Scientist: The target is a DUF861 domain-containing protein: MSSRILWSSGTLEHESLPDGQVREGSPTTAVWEAPVADLSCGLWEHTVGVSTDVESAEIFVVLSGRARIEIEGQDPLEVGPGDVVELAAGARTVWHVSQTLRKFWVMP

The starting minibinder is: DEEVRALKIFAKFLIYLAKKYMPEVENSEEYREEVERFERRIEEAAQRGDADQMLQYIVEFLPVISELARGSKRRRRRRRRRKGKKKKKKQ

Folding the sequences together gives this model.
């Protein structure tokens, strides 16, 4: 077994969202997937703005930032640092990011 | 600091899940040692403010959670199958 750095502190590489997913502003997102077998987890970051998504099943913790997440068929969630959230597969969401948000996510 | 605090919360959540599942698996003592090691490592990294190290420890610990959850589910499914109908042997 070897030890290695899985993640180093720094800026994530952001990309523009597809045009059809942007509702307000010019938000960008970044994703980092941890290089581990048989497990899907990583970091995600979304700059200020409003975007839409269709979610995979996941659990995440907000590391920094703030957002209101509208979820079709239920009341919106207000999230900030330390909040642990579960998203159902297929959930249709609108992310209103008011402070650039970074989360650590795990997909079962 | 903010990220360190958030990661501590998530680590505590993971420890809670592990402790919830451990009584339902046969080798729970080995998992208890894994949980104690994880808790110690997270606390040490948090005291240093080392969010990157905390993230790495969390990633390394996630398979333990997955194994516990699968073990718990397999045990409950096997009990239900034995009570409900006969199970064919696997090859």
């Amino acid at each position: 077994m070897s030890s290695r750095i899985l993640w180093s502190s720094g800026t994530l590489e952001h990309e523009s969202l597809p045009d059809g997913q942007v509702r307000e502003g010019s938000p960008t997102t970044a994703v980092w997937e941890a290089p581990v077998a048989d497990l899907s987890c990583g970091l995600w970051e979304h700059t200020v703005g409003v975007s839409t998504d269709v979610e995979s099943a996941e659990i995440f913790v907000v590391l920094s930032g703030r957002a209101r997440i509208e979820i079709e068929g239920q009341d919106p969630l207000e999230v900030g640092p330390g909040d642990v959230v579960e998203l159902a597969a297929g959930a249709r969401t609108v992310w209103h990011v008011s402070q650039t948000l970074r989360k650590f996510w795990v997909m079962p | 600091d903010e990220e360190v605090r958030a990661l501590k919360i998530f680590a505590k959540f993971l420890i809670y899940l592990a402790k919830k599942y451990m009584p339902e698996v046969e080798n729970s003592e080995e998992y208890r040692e894994e949980v104690e090691r994880f808790e110690r490592r997270i606390e040490e990294a948090a005291q240093r403010g080392d969010a990157d190290q905390m993230l790495q420890y969390i990633v390394e610990f996630l398979p333990v959670i997955s194994e516990l959850a699968r073990g718990s589910k397999r045990r409950r499914r096997r009990r239900r199958r034995r009570k409900g109908k006969k199970k064919k042997k696997k090859q």

Every structure and binding outcome here is computed rather than measured.

The first trial is p.Ala6Lys, at a binder alanine resting against target Leu63. What happens?

Colleague: It is predicted to bind far worse, with no reliable placement on the target. A long, charged side chain probably fits poorly against that leucine.

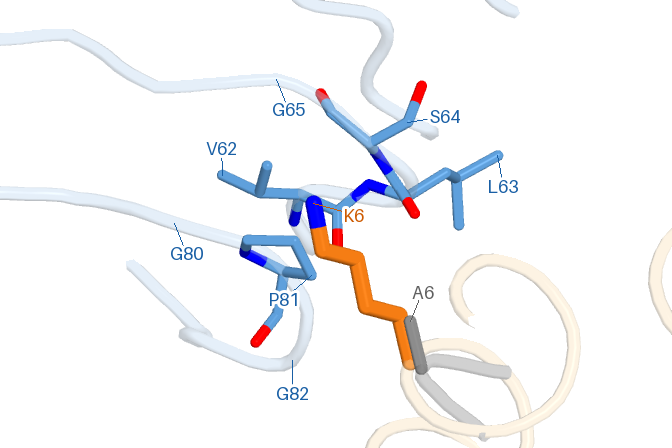
The p.Ala6Lys variant is overlaid on the earlier pose, with the old side chain gray, the new one orange, and target residues including Leu63 blue. Only one of the repeated predictions is pictured each time, with dashes for its possible hydrogen bonds; a bond that most other predictions lack is treated as absent in the text.

Scientist: What about p.Gln56Leu? The glutamine touches target Leu6 and hydrogen-bonds to the backbone of target Arg4.

Colleague: This mutation is computed to be favorable and joins the parent sequence, our running best. Leucine loses the hydrogen bond but keeps the contact with target Leu6, which may suit a nonpolar partner.

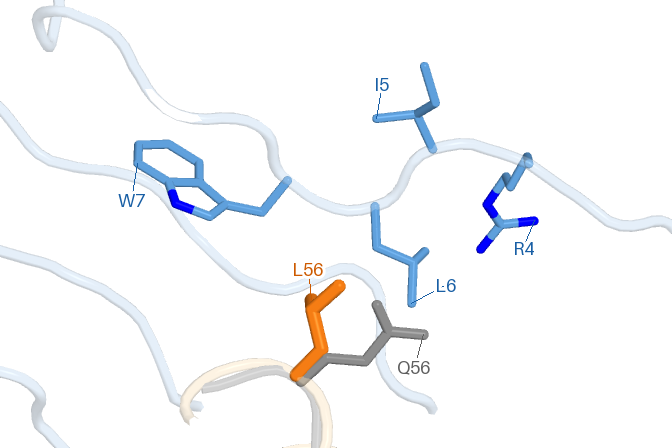
Mutation p.Gln56Leu appears beside target Arg4 and Leu6.

Scientist: And p.Val35Ala, in helix 2, with no lasting target contact?

Colleague: Predicted binding is about the same, so the parent sequence stays. The pose shifts, but alanine makes no lasting contact either.

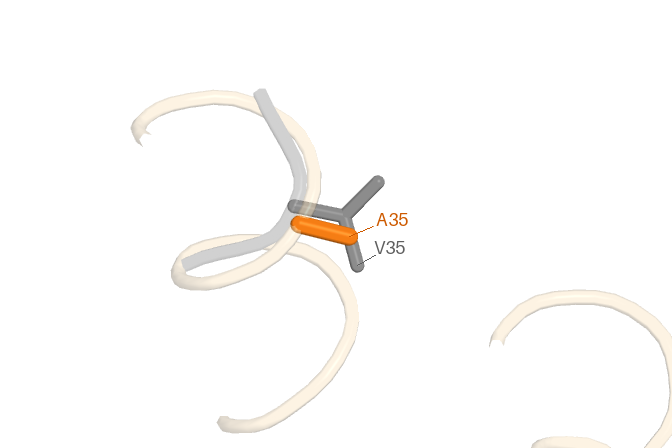
Mutation p.Val35Ala has no target residue nearby.

Scientist: In p.Phe10Met, the original ring lies against target Val61, Val84 and Phe104. How does methionine fare?

Colleague: It is computed to be strongly unfavorable. The Val84 contact disappears, and binder Val59 and Leu62 lose target Val36 and Phe104, respectively. A flexible chain may cover these hydrophobic strands less well.

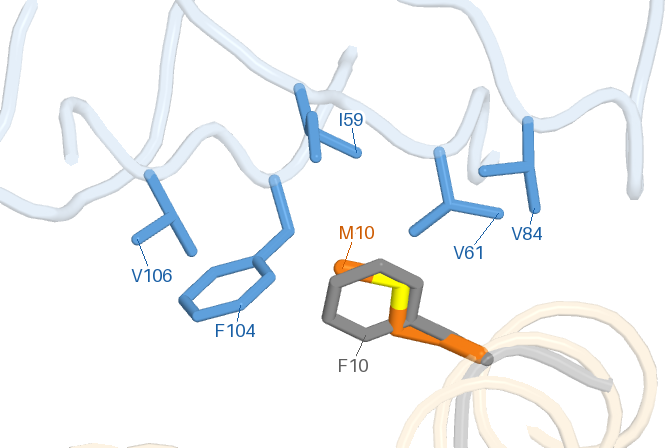
Mutation p.Phe10Met faces target Val61, Val84 and Phe104.

Scientist: What does p.Glu3Phe do, where glutamate touches target Leu63?

Colleague: The variant is predicted to bind far worse and has no dependable pose. The ring may be too bulky, though the contacts don't establish that.

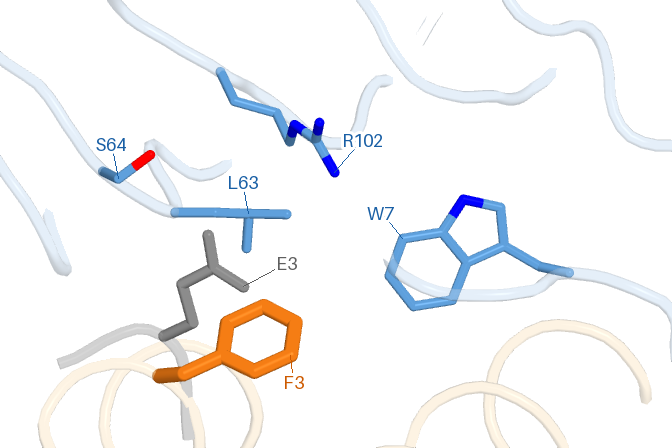
Mutation p.Glu3Phe is shown near target Leu63 and Arg102.

Scientist: Consider p.Glu2Met/p.Phe10Asn/p.Phe13Tyr/p.Asp52Ser. Binder Glu2 touches target Ser64 and Pro81, Phe10 its hydrophobic patch, and Phe13 target Val84, while Asp52 hydrogen-bonds to target Trp7 and Ser9.

Colleague: Together they are computed to be highly unfavorable, leaving the pose uncertain. Polar asparagine on a hydrophobic patch is a plausible cause, but it isn't isolated.

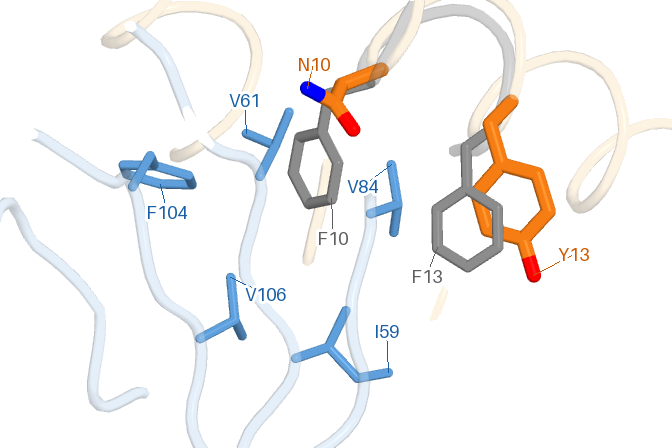
Mutations p.Phe10Asn/p.Phe13Tyr are overlaid on the earlier pose near target Val61 and Val84.

Scientist: And p.Glu2Asn/p.Glu3Leu/p.Asp52Arg/p.Arg70Val? On the target, the glutamates meet Ser64, Pro81 and Leu63, the aspartate bonds to Trp7 and Ser9, and the original arginine grazes Asp38.

Colleague: This design is predicted to bind much worse. No convincing complex emerges, so the contacts cannot say which mutation matters.

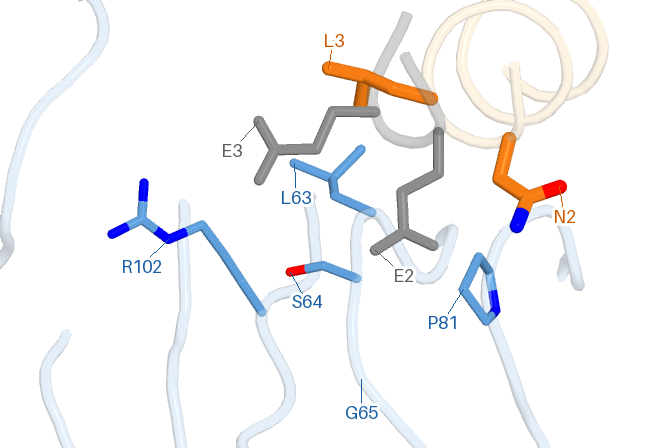
Mutations p.Glu2Asn/p.Glu3Leu appear with target Leu63, Ser64 and Pro81.

Scientist: How about p.Ala6Leu/p.Ile9Ser/p.Val59Ile/p.Pro63Phe? On the target, the alanine touches Leu63, the original isoleucine Gly82, the valine Ala34, Val36, Cys41 and Phe104, and the proline Leu39.

Colleague: The set is computed to be very unfavorable, with no trustworthy pose. Enlarging three interface side chains at once may crowd the surface.

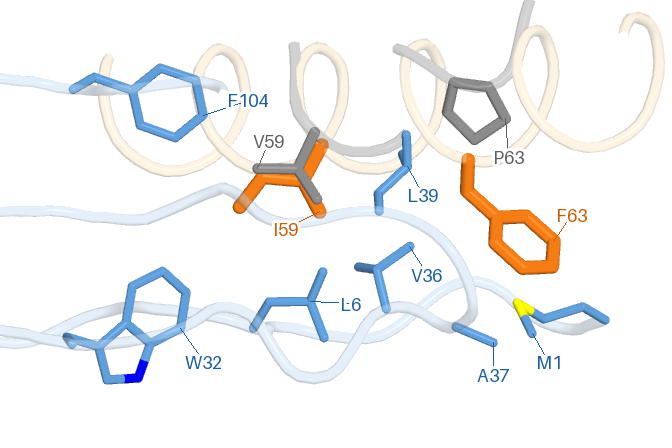
Mutations p.Val59Ile/p.Pro63Phe are drawn with target Val36, Leu39 and Phe104.

Scientist: Take p.Asp52His/p.Ile58Val/p.Pro63Thr/p.Arg70Phe. In order, the originals bond to target Trp7 and Ser9, lean on Phe104, touch Leu39 and brush Asp38.

Colleague: It is predicted to bind far worse. In a shifted pose, histidine keeps its neighbors without hydrogen bonds, valine retains Phe104, threonine only skims Leu39, and phenylalanine has no stable partner. Binder Phe10 gains target Val106, but binder Ile9 and Leu62 lose target Gly82 and Cys41. The missing hydrogen bonds may contribute.

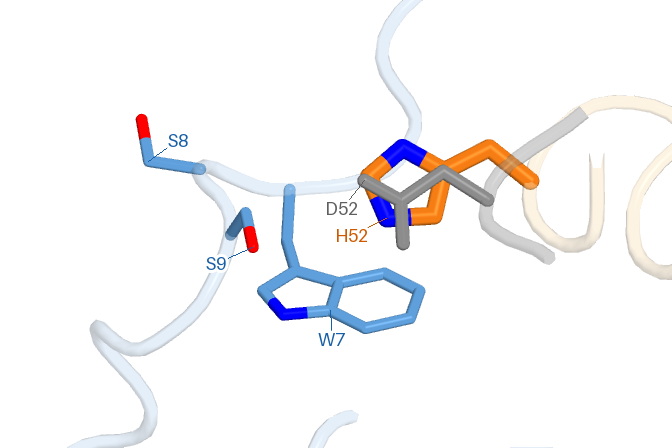
Mutation p.Asp52His sits beside target Trp7, Ser8 and Ser9.

Scientist: What of p.Phe10Tyr, at the ring contacting target Val61, Val84 and Phe104?

Colleague: That is computed to be strongly unfavorable. Those contacts survive, though the pose moves. Burying a hydroxyl among nonpolar side chains is probably costly.

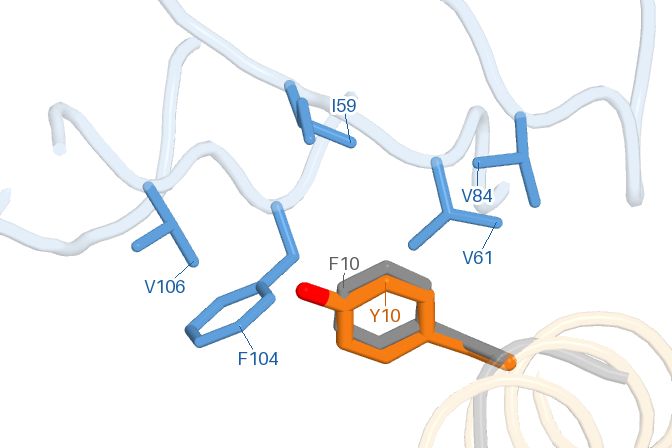
Mutation p.Phe10Tyr faces target Val61, Val84 and Phe104.

Scientist: And p.Leu56Phe, where leucine rests on target Leu6?

Colleague: It is computed to be roughly neutral, so leucine stays. The pose adjusts and the ring still meets Leu6, suggesting that extra bulk adds little.

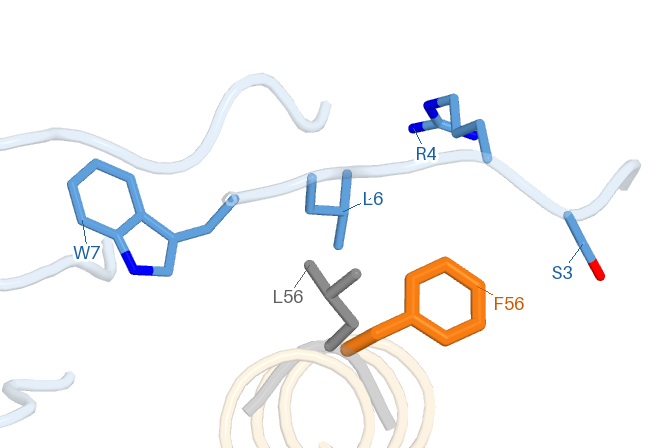
Mutation p.Leu56Phe appears near target Leu6 and Trp7.

Scientist: Next is p.Glu3Gln/p.Leu7Ser/p.Leu56Ala/p.Leu62Ile. The first two positions touch target Leu63, the third Leu6, and the fourth Cys41, Phe104 and Val106.

Colleague: The variant is predicted to bind far worse and cannot be placed reliably. Shortening two leucines may remove useful hydrophobic packing, although the effects can't be separated.

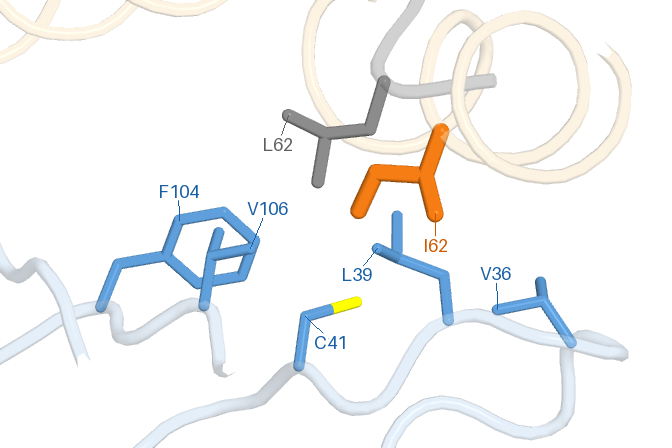
Mutation p.Leu62Ile is shown with target Cys41, Phe104 and Val106.

Scientist: What about p.Glu2Asn/p.Ala6Arg/p.Asp52Val/p.Leu62Gln? The original residues' respective target partners are Ser64 and Pro81; Leu63; Trp7 and Ser9; and Cys41, Phe104 and Val106.

Colleague: This combination is computed to be highly unfavorable, without a credible pose. Putting charged or polar groups on nonpolar surfaces could be part of the reason.

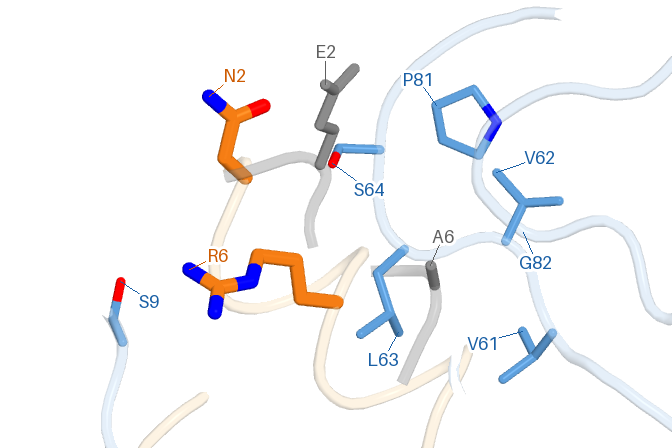
Mutations p.Glu2Asn/p.Ala6Arg appear near target Leu63, Ser64 and Pro81.

Scientist: And p.Asp52Tyr alone, replacing the hydrogen-bond partner of target Trp7 and Ser9?

Colleague: It is predicted to bind worse. Tyrosine touches only Trp7, without hydrogen bonds, and binder Leu56 loses target Leu6. This target loop seems to prefer a compact acceptor.

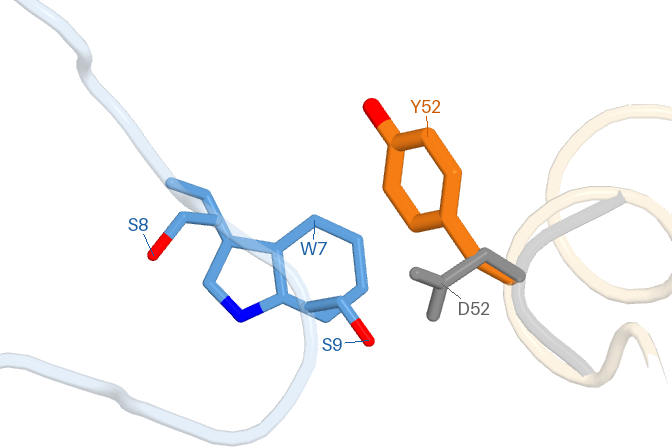
Mutation p.Asp52Tyr sits beside target Trp7, Ser8 and Ser9.

Scientist: How does p.Lys19Pro/p.Leu55Ile/p.Pro63Ala/p.Arg78Met fare? The leucine contacts target Trp7, Leu43 and Phe104, and the original proline Leu39. The lysine and arginine have no stable target partners.

Colleague: It is predicted to bind better and becomes the parent sequence. Isoleucine keeps the same partners, alanine grazes target Val36 and Leu39, and the other two still lack partners. As the pose shifts, binder Phe10 gains target Ile59, Phe60 and Val106. Binder Ile9 and Leu56 lose target Gly82 and Leu6, and Asp52 loses its hydrogen bond to target Trp7. Fuller packing around Phe10 might explain the gain, but no single mutation can be credited.

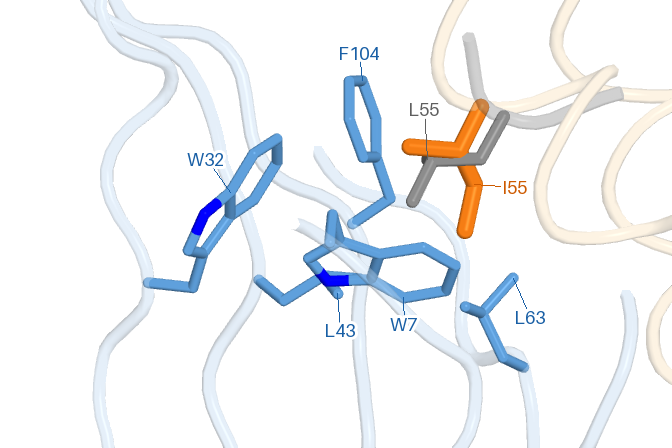
Mutation p.Leu55Ile lies among target Trp7, Leu43 and Phe104.

Scientist: And p.Lys20Arg, at a lysine with no persistent target contact?

Colleague: Predicted binding is essentially unchanged, and lysine stays. The new arginine also lacks a partner, though the pose shifts and binder Arg70 gains a salt bridge to target Asp38.

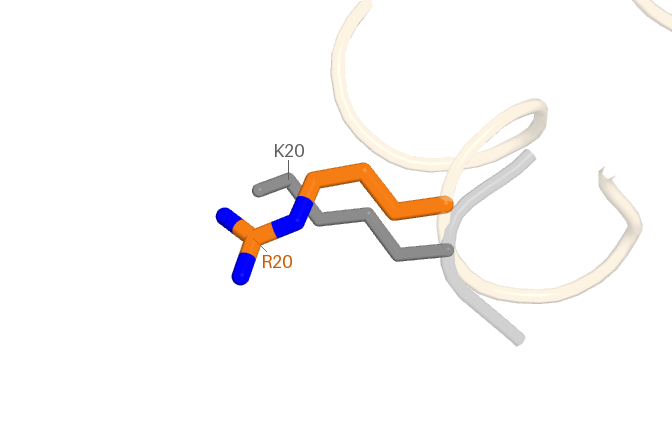
Mutation p.Lys20Arg has no target residue close by.

Scientist: What about p.Asp1Asn/p.Tyr21Leu/p.Val59Ile/p.Ile65Leu? The tyrosine touches target Ile59 and Pro108 and hydrogen-bonds to Glu86. The valine meets target Ala34, Cys41 and Phe104, while the others lack lasting contacts.

Colleague: The set is computed to be about neutral and isn't kept. The pose shifts, binder position 21 loses its contacts, and position 59 adds target Trp32. Binder Leu62 gains target Phe104, while Phe10 loses target Phe60. Gains and losses may cancel.

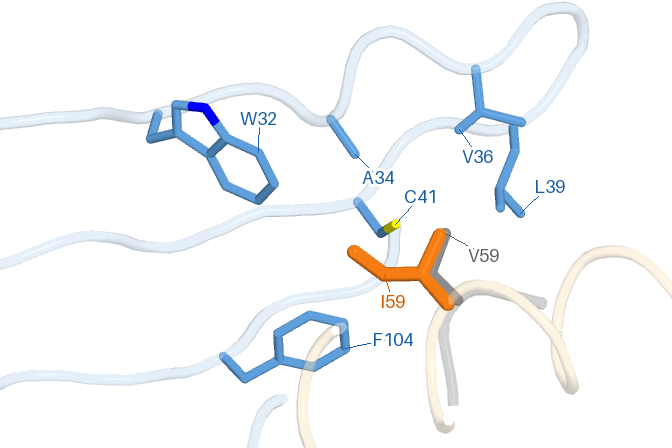
Mutation p.Val59Ile is drawn with target Trp32, Ala34, Cys41 and Phe104.

Scientist: And p.Glu2Ala/p.Leu7Gly/p.Phe10Trp/p.Lys85Glu? Binder Glu2 touches target Pro81, Leu7 meets target Leu63, and Phe10 lies against target Ile59, Phe60, Val61, Val84, Phe104 and Val106. The lysine, in helix 4, has no lasting partner.

Colleague: This variant is predicted to bind far worse, with no reliable pose, so the parent sequence stays. Tryptophan may overfill the hydrophobic patch, and glycine may loosen helix 1, but neither is tested alone.

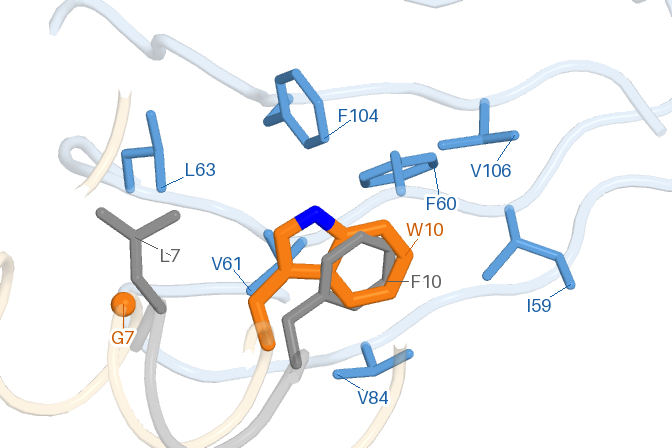
Mutations p.Leu7Gly/p.Phe10Trp are shown with target Val61, Leu63, Val84 and Phe104.

Scientist: Which design is best overall?

Colleague: The one carrying p.Lys19Pro/p.Leu55Ile/p.Gln56Leu/p.Pro63Ala/p.Arg78Met has a confidently modelled interface and is predicted to bind far better than the start: DEEVRALKIFAKFLIYLAPKYMPEVENSEEYREEVERFERRIEEAAQRGDADQMILYIVEFLAVISELARGSKRRRRMRRRRKGKKKKKKQ

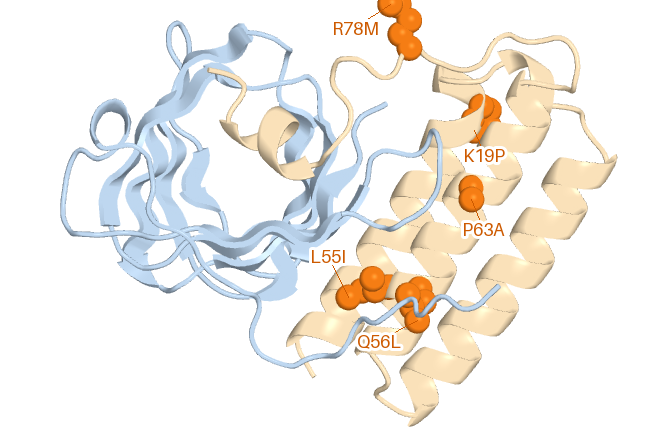
The final complex shows the target in pale blue and the binder in pale orange, with mutated side chains as orange spheres.

Scientist: So what does this target want from a binder?

Colleague: The predictions favor two helices covering its hydrophobic strands. On helix 1, they favor phenylalanine at position 10, against target Val61, Val84 and Phe104. Small Ala6 joins Glu3 and Leu7 around target Leu63, Phe13 covers target Val84, and Tyr21 hydrogen-bonds to target Glu86.

On helix 3, they favor aliphatic side chains at 55, 58, 59 and 62 around target Phe104 and Cys41, although these are never varied alone. They also favor aspartate at 52, bonding to the backbone of target Ser9, and leucine or phenylalanine at 56.

They argue against methionine or tyrosine at binder position 10, lysine at 6, phenylalanine at 3 and tyrosine at 52.